# Designing a minibinder against a phosphotyrosine phosphatase domain

The target was a phosphotyrosine protein phosphatase I domain-containing protein from Micrococcales, possibly represented here by a single domain.

Target sequence: MTTALPLSVLVVCTGNICRSPLAEQLLAARLDRSFLLSSAGTFAETSSPMEPLSAELSRQYGGVPELHRARDLDVDMIRAADLILTATREHRAAAVSMLPRASRYTFTLAEFARLAAYAGESGELVASDPRLVVQAAAASRGIAPPPGDPADDDIEDPYGRSRATHERVATRIDDLVSSIVGSFALAGGTGR

The starting design was a minibinder of 63 residues: MSLLEMLKAMIKYLRKEAGNYPREDVIRALEEIEAALEEMDPDDSEVRYALEQVRKFLERLRQ

The site on the target consisted mostly of loops, carrying Thr14, Gly15, Ile17, Thr42 to Glu45, Asp72 and Asp157 to Arg161, with Arg19, Glu90 and His91 contributed by helices. The binder faced it mainly with helices 1 and 3. All structures and all effects of substitutions were inferred by computation, not measured. Each variant was built on, and compared with, the best design so far, called the reference.

## 1. Q53H

The binder's Gln53, in helix 3, rested against the target's Phe43. The Q53H variant was predicted to bind less tightly than the reference and was set aside. It could not be placed reliably on the target. Histidine's rigid ring may have fitted beside the target's phenylalanine less readily than a flexible amide.

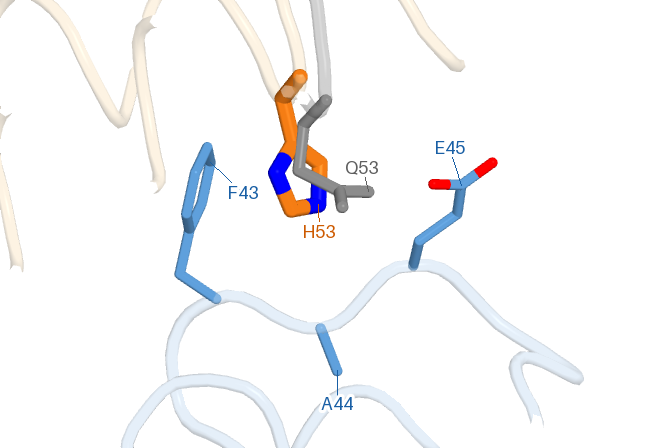
Q53H beside the target's Phe43, Ala44 and Glu45, with the old side chain gray, the new one orange and target residues blue. These views use one predicted model apiece and draw its polar contacts as dashes; the text goes by what most predictions agree on, which may be fewer bonds.

## 2. K8M+D43Y

Lys8, in the binder's helix 1, lay against the target's Phe43, while the backbone of the binder's loop residue Asp43 hydrogen-bonded to the target's Arg161. The computed effect on binding was positive, and this variant became the reference.

Met8 kept the ring contact, and the binder's Tyr43 only grazed Arg161. Elsewhere, the binder's Tyr49 gained a hydrogen bond to the backbone of the target's Phe43, and its Ser45 lost one to Arg161. Uncharged methionine plausibly suited an aromatic neighbor, although either substitution could have supplied the gain.

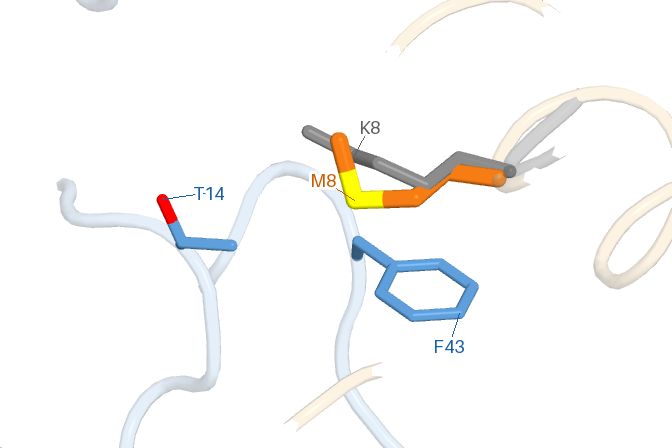
K8M with the target's Thr14 and Phe43.

## 3. E5L+R15E

In the binder's helix 1, Glu5 sat near the like-charged Glu90 of the target, and Arg15 hydrogen-bonded to the backbone of the target's Ala44. Predicted binding deteriorated sharply, so the reference stood. No dependable complex emerged. Glutamate could not donate arginine's hydrogen bond and may have been repelled by the target's Glu45, but E5L could also have contributed.

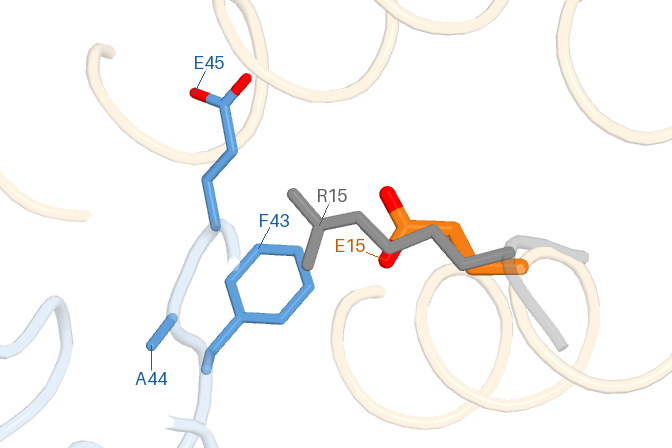
R15E near the target's Phe43, Ala44 and Glu45.

## 4. Y49F+A50F

Tyr49, in the binder's helix 3, contacted the target's Gly15, Ile17, Phe43 and Tyr159 and hydrogen-bonded to the Phe43 backbone. Its neighbor Ala50 just reached that phenylalanine. This variant was expected to bind far less tightly than the reference and was dropped. Its placement was uncertain. Losing the tyrosine hydroxyl, crowding the interface at position 50, or both could have been responsible.

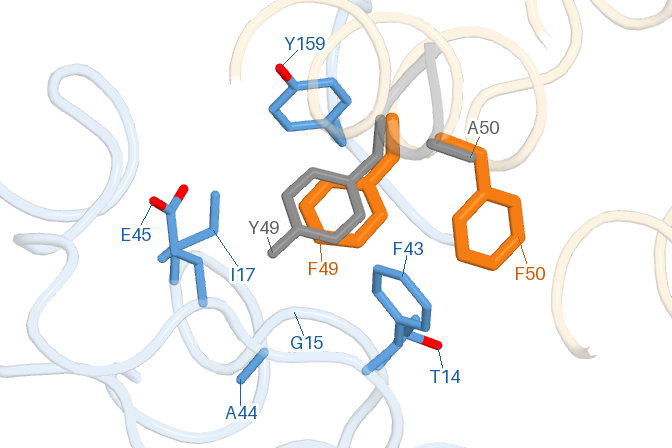
Y49F+A50F among the target's Gly15, Ile17, Phe43 and Tyr159.

## 5. M8K+Y49R

The binder's Met8 and Tyr49 both leaned on the target's Phe43, with the tyrosine also reaching Gly15, Ile17 and Tyr159. The computed outcome was strongly negative for binding, and neither substitution was kept. The modelled complex was unreliable. Since the starting design had accommodated Lys8, suspicion fell mainly on Arg49, which would have brought a charge into largely nonpolar surroundings.

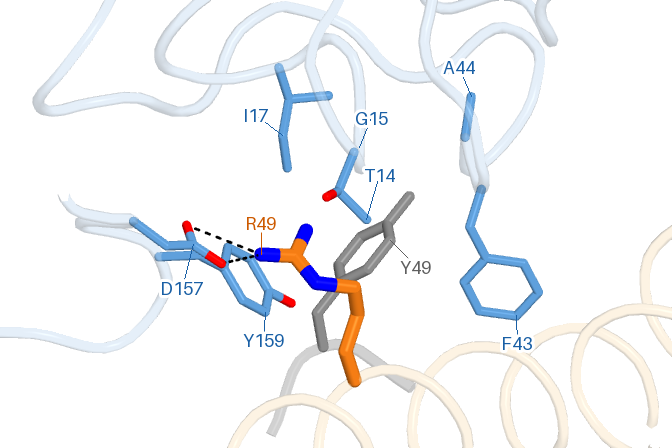
Y49R with the target's Gly15, Ile17, Phe43 and Tyr159.

## 6. R48Y

Arg48, in the binder's helix 3, lay along the target's Tyr159 and Gly160 and hydrogen-bonded to the glycine backbone. Predicted binding improved, and R48Y was carried into the reference.

Tyr48 covered the same residues without the hydrogen bond, suggesting that a flat ring suited this stretch of loop. The binder's Ser45 regained its bond to the target's Arg161, while Glu52 and Lys56 settled against the target's Tyr159 and Glu45, respectively. The binder's Tyr49 lost touch with Ile17, and its Arg60 lost a salt bridge to Glu45.

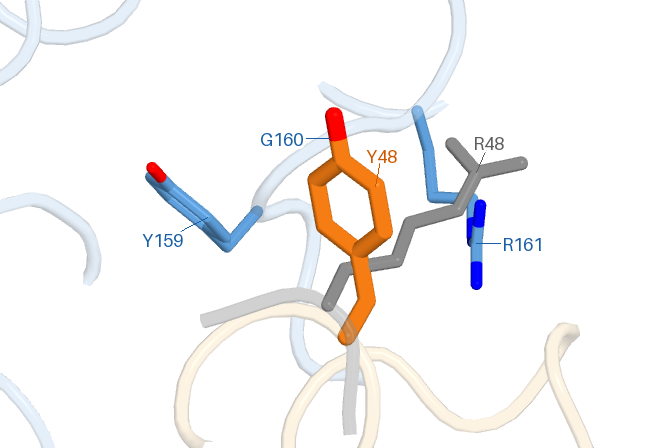
R48Y beside the target's Tyr159, Gly160 and Arg161.

## 7. K12N+E46N

The binder's Lys12, in helix 1, touched the target's Phe43, hydrogen-bonded to the Thr42 backbone and formed a salt bridge with Asp72. Its Glu46, in helix 3, hydrogen-bonded to the target's Thr14, near the acidic Glu90 and Asp157. The variant was predicted to bind much less tightly and was not retained.

Asn12 kept the ring contact and hydrogen-bonded to Asp72 but missed Thr42, while Asn46 only brushed Thr14 and Asp157. The binder's Ser45 also lost its bond to the Asp157 backbone. The shorter side chains probably lacked reach, and a new salt bridge from the binder's Lys16 to Asp72 did not compensate.

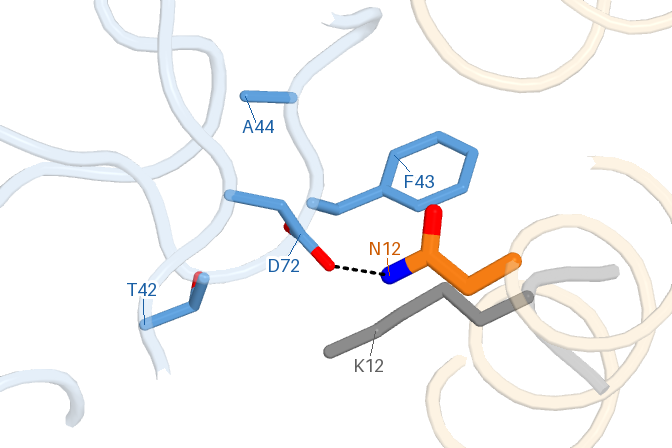
K12N with the target's Thr42, Phe43 and Asp72.

## 8. R15D

The binder's Arg15 now touched the target's Phe43 as well as bonding to the Ala44 backbone. The computed effect of R15D on binding was strongly negative, leaving the reference in place. No trustworthy arrangement was found. Together with R15E, this single substitution suggested that an acid was unwelcome here, perhaps because of the target's nearby Glu45.

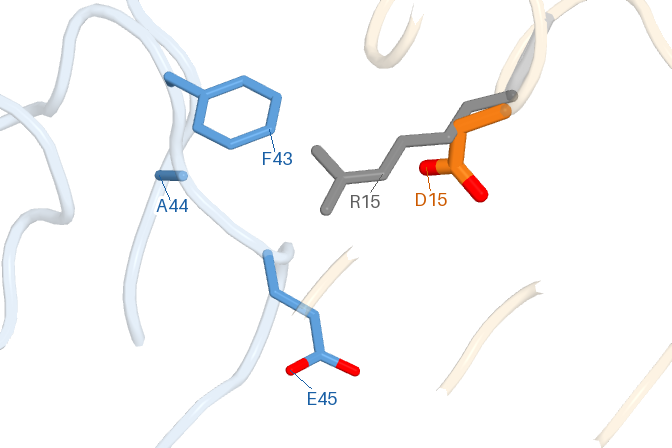
R15D laid onto the earlier design's pose, near the target's Phe43, Ala44 and Glu45.

## 9. E5V+Y49W

The binder's Glu5 still sat near the target's Glu90. Its Tyr49 contacted the target's Gly15, Phe43 and Tyr159 and bonded to the Phe43 backbone. Modelled binding improved, and both substitutions entered the reference.

Trp49 preserved those interactions and extended to the target's Ile17, Ala44 and Glu45. Val5 scarcely met Glu90, and the binder's Lys12 lost its salt bridge to Asp72. The larger indole probably filled the space between the loops while still donating a hydrogen bond, though relief of charge repulsion at position 5 may also have helped.

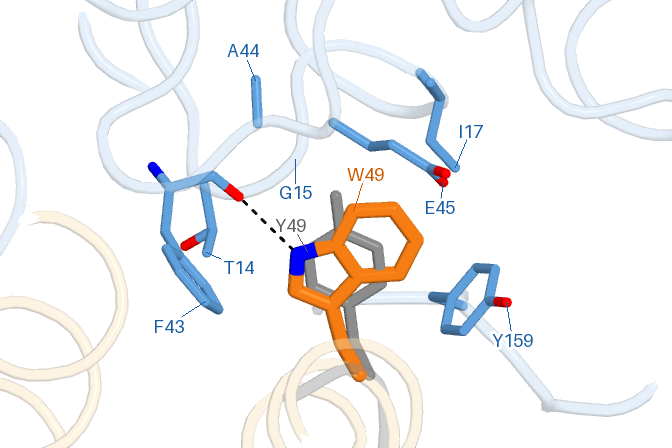
Y49W among the target's Gly15, Ile17, Phe43, Ala44, Glu45 and Tyr159.

## 10. V5I+E46V

The binder's Val5 was at the fringe of the interface, by the target's Glu90. Its Glu46 hydrogen-bonded to the target's Thr14 and now formed a salt bridge with Arg19. This variant was expected to bind far more weakly than the reference and was discarded.

Neither new side chain held a consistent contact. The binder's Ser45 also lost its bonds to the backbone of the target's Asp157 and Tyr159, despite forming a different one to Asp157. Losing glutamate's polar interactions seemed the likelier cause.

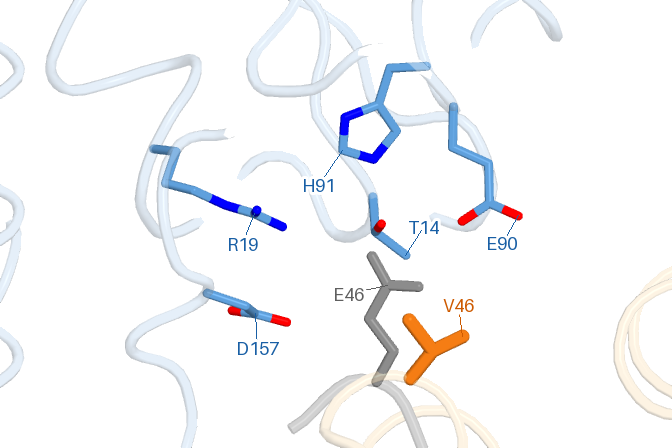
E46V near the target's Thr14, Arg19, Glu90 and Asp157.

## 11. S2Y+K56V

The binder's Ser2, in a loop, only skimmed the target's Glu90, whereas Lys56, in helix 3, formed a salt bridge with the target's Glu45. The computed outcome was strongly unfavorable for binding, and the reference was unchanged. Neither replacement engaged the target consistently. Losing the lysine's charge pair was a plausible cause, although the binder's Arg15 took up a bridge to Glu45 and S2Y was not tested alone.

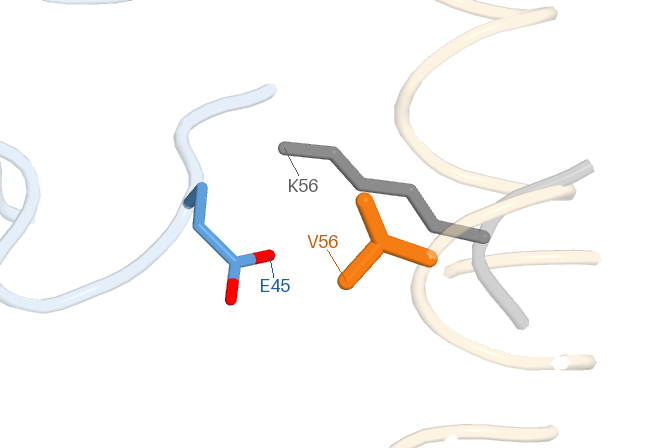
K56V beside the target's Glu45.

## 12. K56S

This substitution changed only the binder's Lys56, the salt-bridge partner of the target's Glu45. Predicted binding deteriorated, and lysine was retained. Ser56 made no lasting contact, while the binder's Trp49 and Arg15 lost touch with the target's Glu45 and Phe43, respectively. The long, positive side chain may therefore have helped to seat this whole loop.

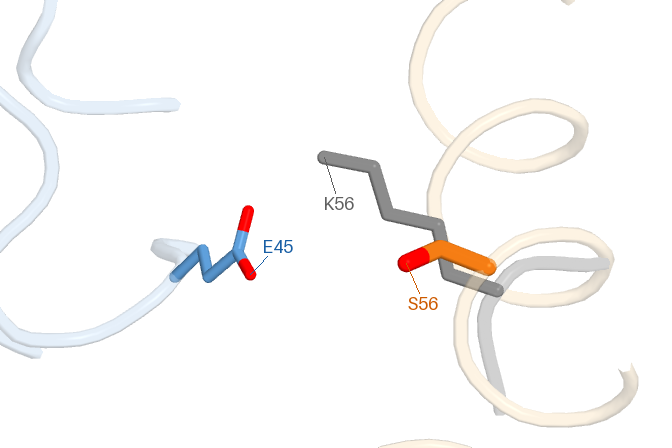
K56S beside the target's Glu45.

## 13. M8L+Q53F

The binder's Met8 and Gln53 met the target's Phe43 from helices 1 and 3. The variant was predicted to bind much less tightly than the reference and went no further. Its position on the target was unresolved. Branched leucine or a bulky phenyl ring may have fitted poorly where flexible, unbranched chains had been.

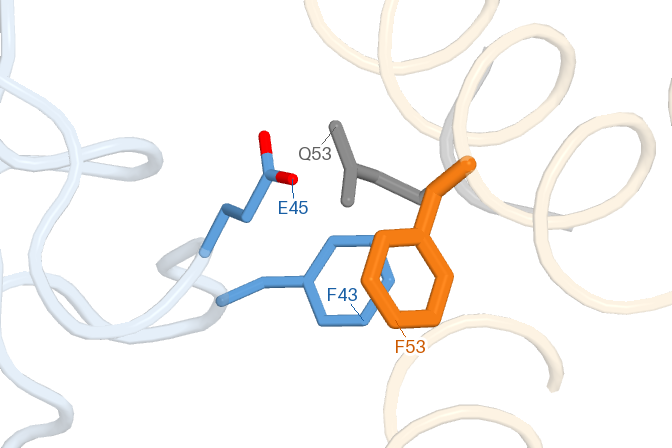
Q53F laid onto the earlier design's pose, near the target's Phe43 and Glu45.

## 14. S45D

Ser45, in the binder's helix 3, nestled against the target's Asp157 and Tyr159 and hydrogen-bonded to the backbone of both. The computed effect on binding was severely negative, so serine stayed. No credible complex was obtained. Aspartate probably brought too much bulk into a close-fitting spot, along with a negative charge beside Asp157.

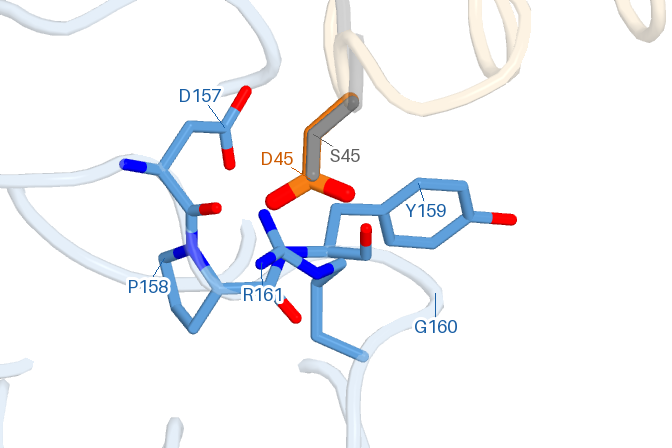
S45D laid onto the earlier design's pose, by the target's loop from Asp157 to Arg161.

## 15. E46D+W49L

The binder's Glu46 engaged the target's Thr14 and Arg19, and its Trp49 spanned the loops from Gly15 and Ile17 to Phe43 and Tyr159. Predicted binding fell steeply, and the pair was rejected.

Asp46 lost both partners yet remained near the target's like-charged Asp157. Leu49 touched only Phe43 and Tyr159, with no backbone hydrogen bond. Keeping the charge of one residue and the nonpolar character of the other apparently did not make up for their smaller size.

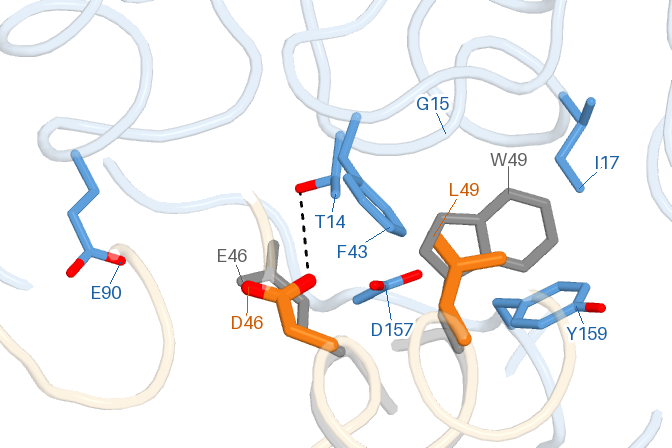
E46D+W49L with the target's Thr14, Gly15, Ile17, Phe43, Asp157 and Tyr159.

## 16. I11E+K56L

Ile11, in the binder's helix 1, sat against the target's Phe43, and Lys56 paired with the target's Glu45. This variant was expected to bind far less tightly, and the reference stood. It had no well-defined placement. Putting a charge against the aromatic ring and removing the salt bridge were both plausible costs, and they could not be separated.

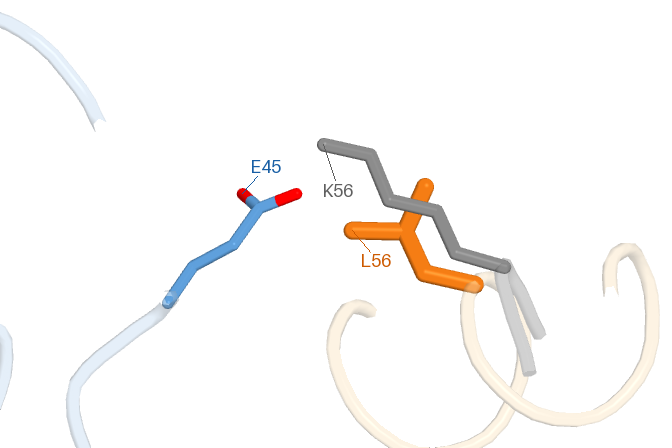
K56L laid onto the earlier design's pose, beside the target's Glu45.

## 17. V5N+Q53Y

The binder's Val5 lightly touched the target's Glu90, and Gln53 adjoined the target's Phe43. The computed outcome was strongly negative for binding, and neither substitution was adopted. The complex could not be modelled with confidence. As with histidine and phenylalanine, a ring at position 53 may have been hard to accommodate, though V5N could have shared the blame.

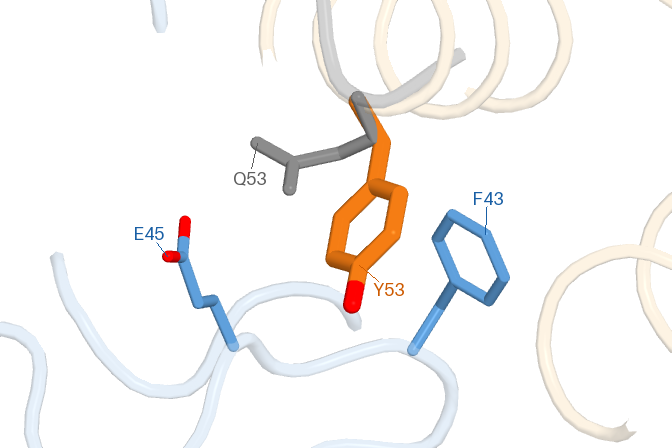
Q53Y near the target's Phe43 and Glu45.

## 18. R15Q+S45G

The binder's Arg15 contacted the target's Phe43 and the Ala44 backbone, while its Ser45 bonded to the backbone of the target's Asp157 and Tyr159. Predicted binding remained about the same, and the reference was kept.

Gln15 and Gly45 made only glancing contacts, and the binder's Trp49 no longer pressed on Phe43. New contacts from the binder's Met8 to Thr14, Lys12 to Asp72 and Glu46 to Asp157 may have compensated, but the contacts did not fully explain this tolerance. Compared with the aspartate variants, it suggested that adding an acid cost more than losing these hydrogen bonds.

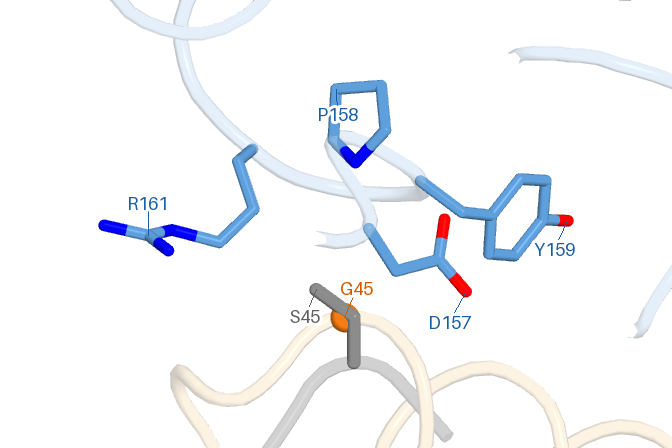
S45G with the target's Asp157, Pro158, Tyr159 and Arg161.

## The final design and what the target wants

The best design was variant 9, carrying E5V+K8M+D43Y+R48Y+Y49W. It was predicted to bind far better than the starting design, with a confidently modelled interface.

Final sequence: MSLLVMLMAMIKYLRKEAGNYPREDVIRALEEIEAALEEMDPYDSEVYWALEQVRKFLERLRQ

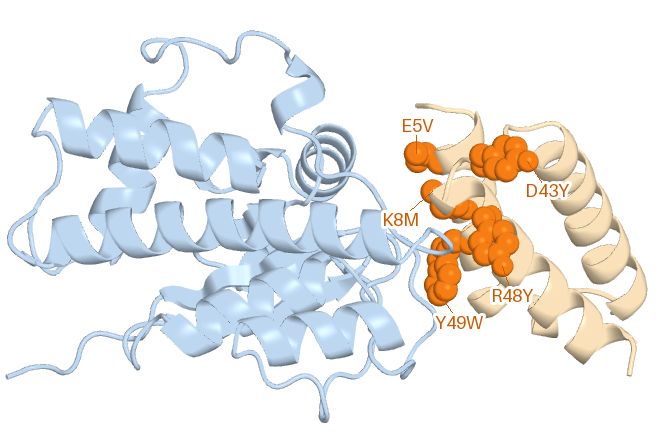
The final complex, with the target pale blue, the binder pale orange and side chains that differ from the start shown as orange spheres.

The predictions favored a binder that surrounded the target's Phe43 and covered its Tyr159. Met8, Ile11, Lys12, Arg15 and Gln53 of the binder gathered around the phenylalanine, offering nonpolar surface or long, flexible chains. At binder position 49, the favored residue was a large aromatic hydrogen-bond donor, with tryptophan bridging the target's loops. Tyrosine was preferred to arginine at position 48, lying over the target's Tyr159 and Gly160, while the binder's Glu52 hydrogen-bonded to Tyr159.

Around this center, the predictions favored polar side chains with enough reach: Glu46 for the target's Thr14 and Arg19, Lys12 for its Thr42 backbone and Lys56 for its Glu45. Binder position 45 suited a small, neutral residue, and position 15 tolerated glutamine when paired with Gly45.

Single substitutions argued against aspartate at binder positions 15 and 45, histidine at 53 and serine at 56. Paired substitutions added less certain warnings against other rings at 53, nonpolar residues at 56, a charge at 11 or 49, and shorter side chains at 12, 46 or 49.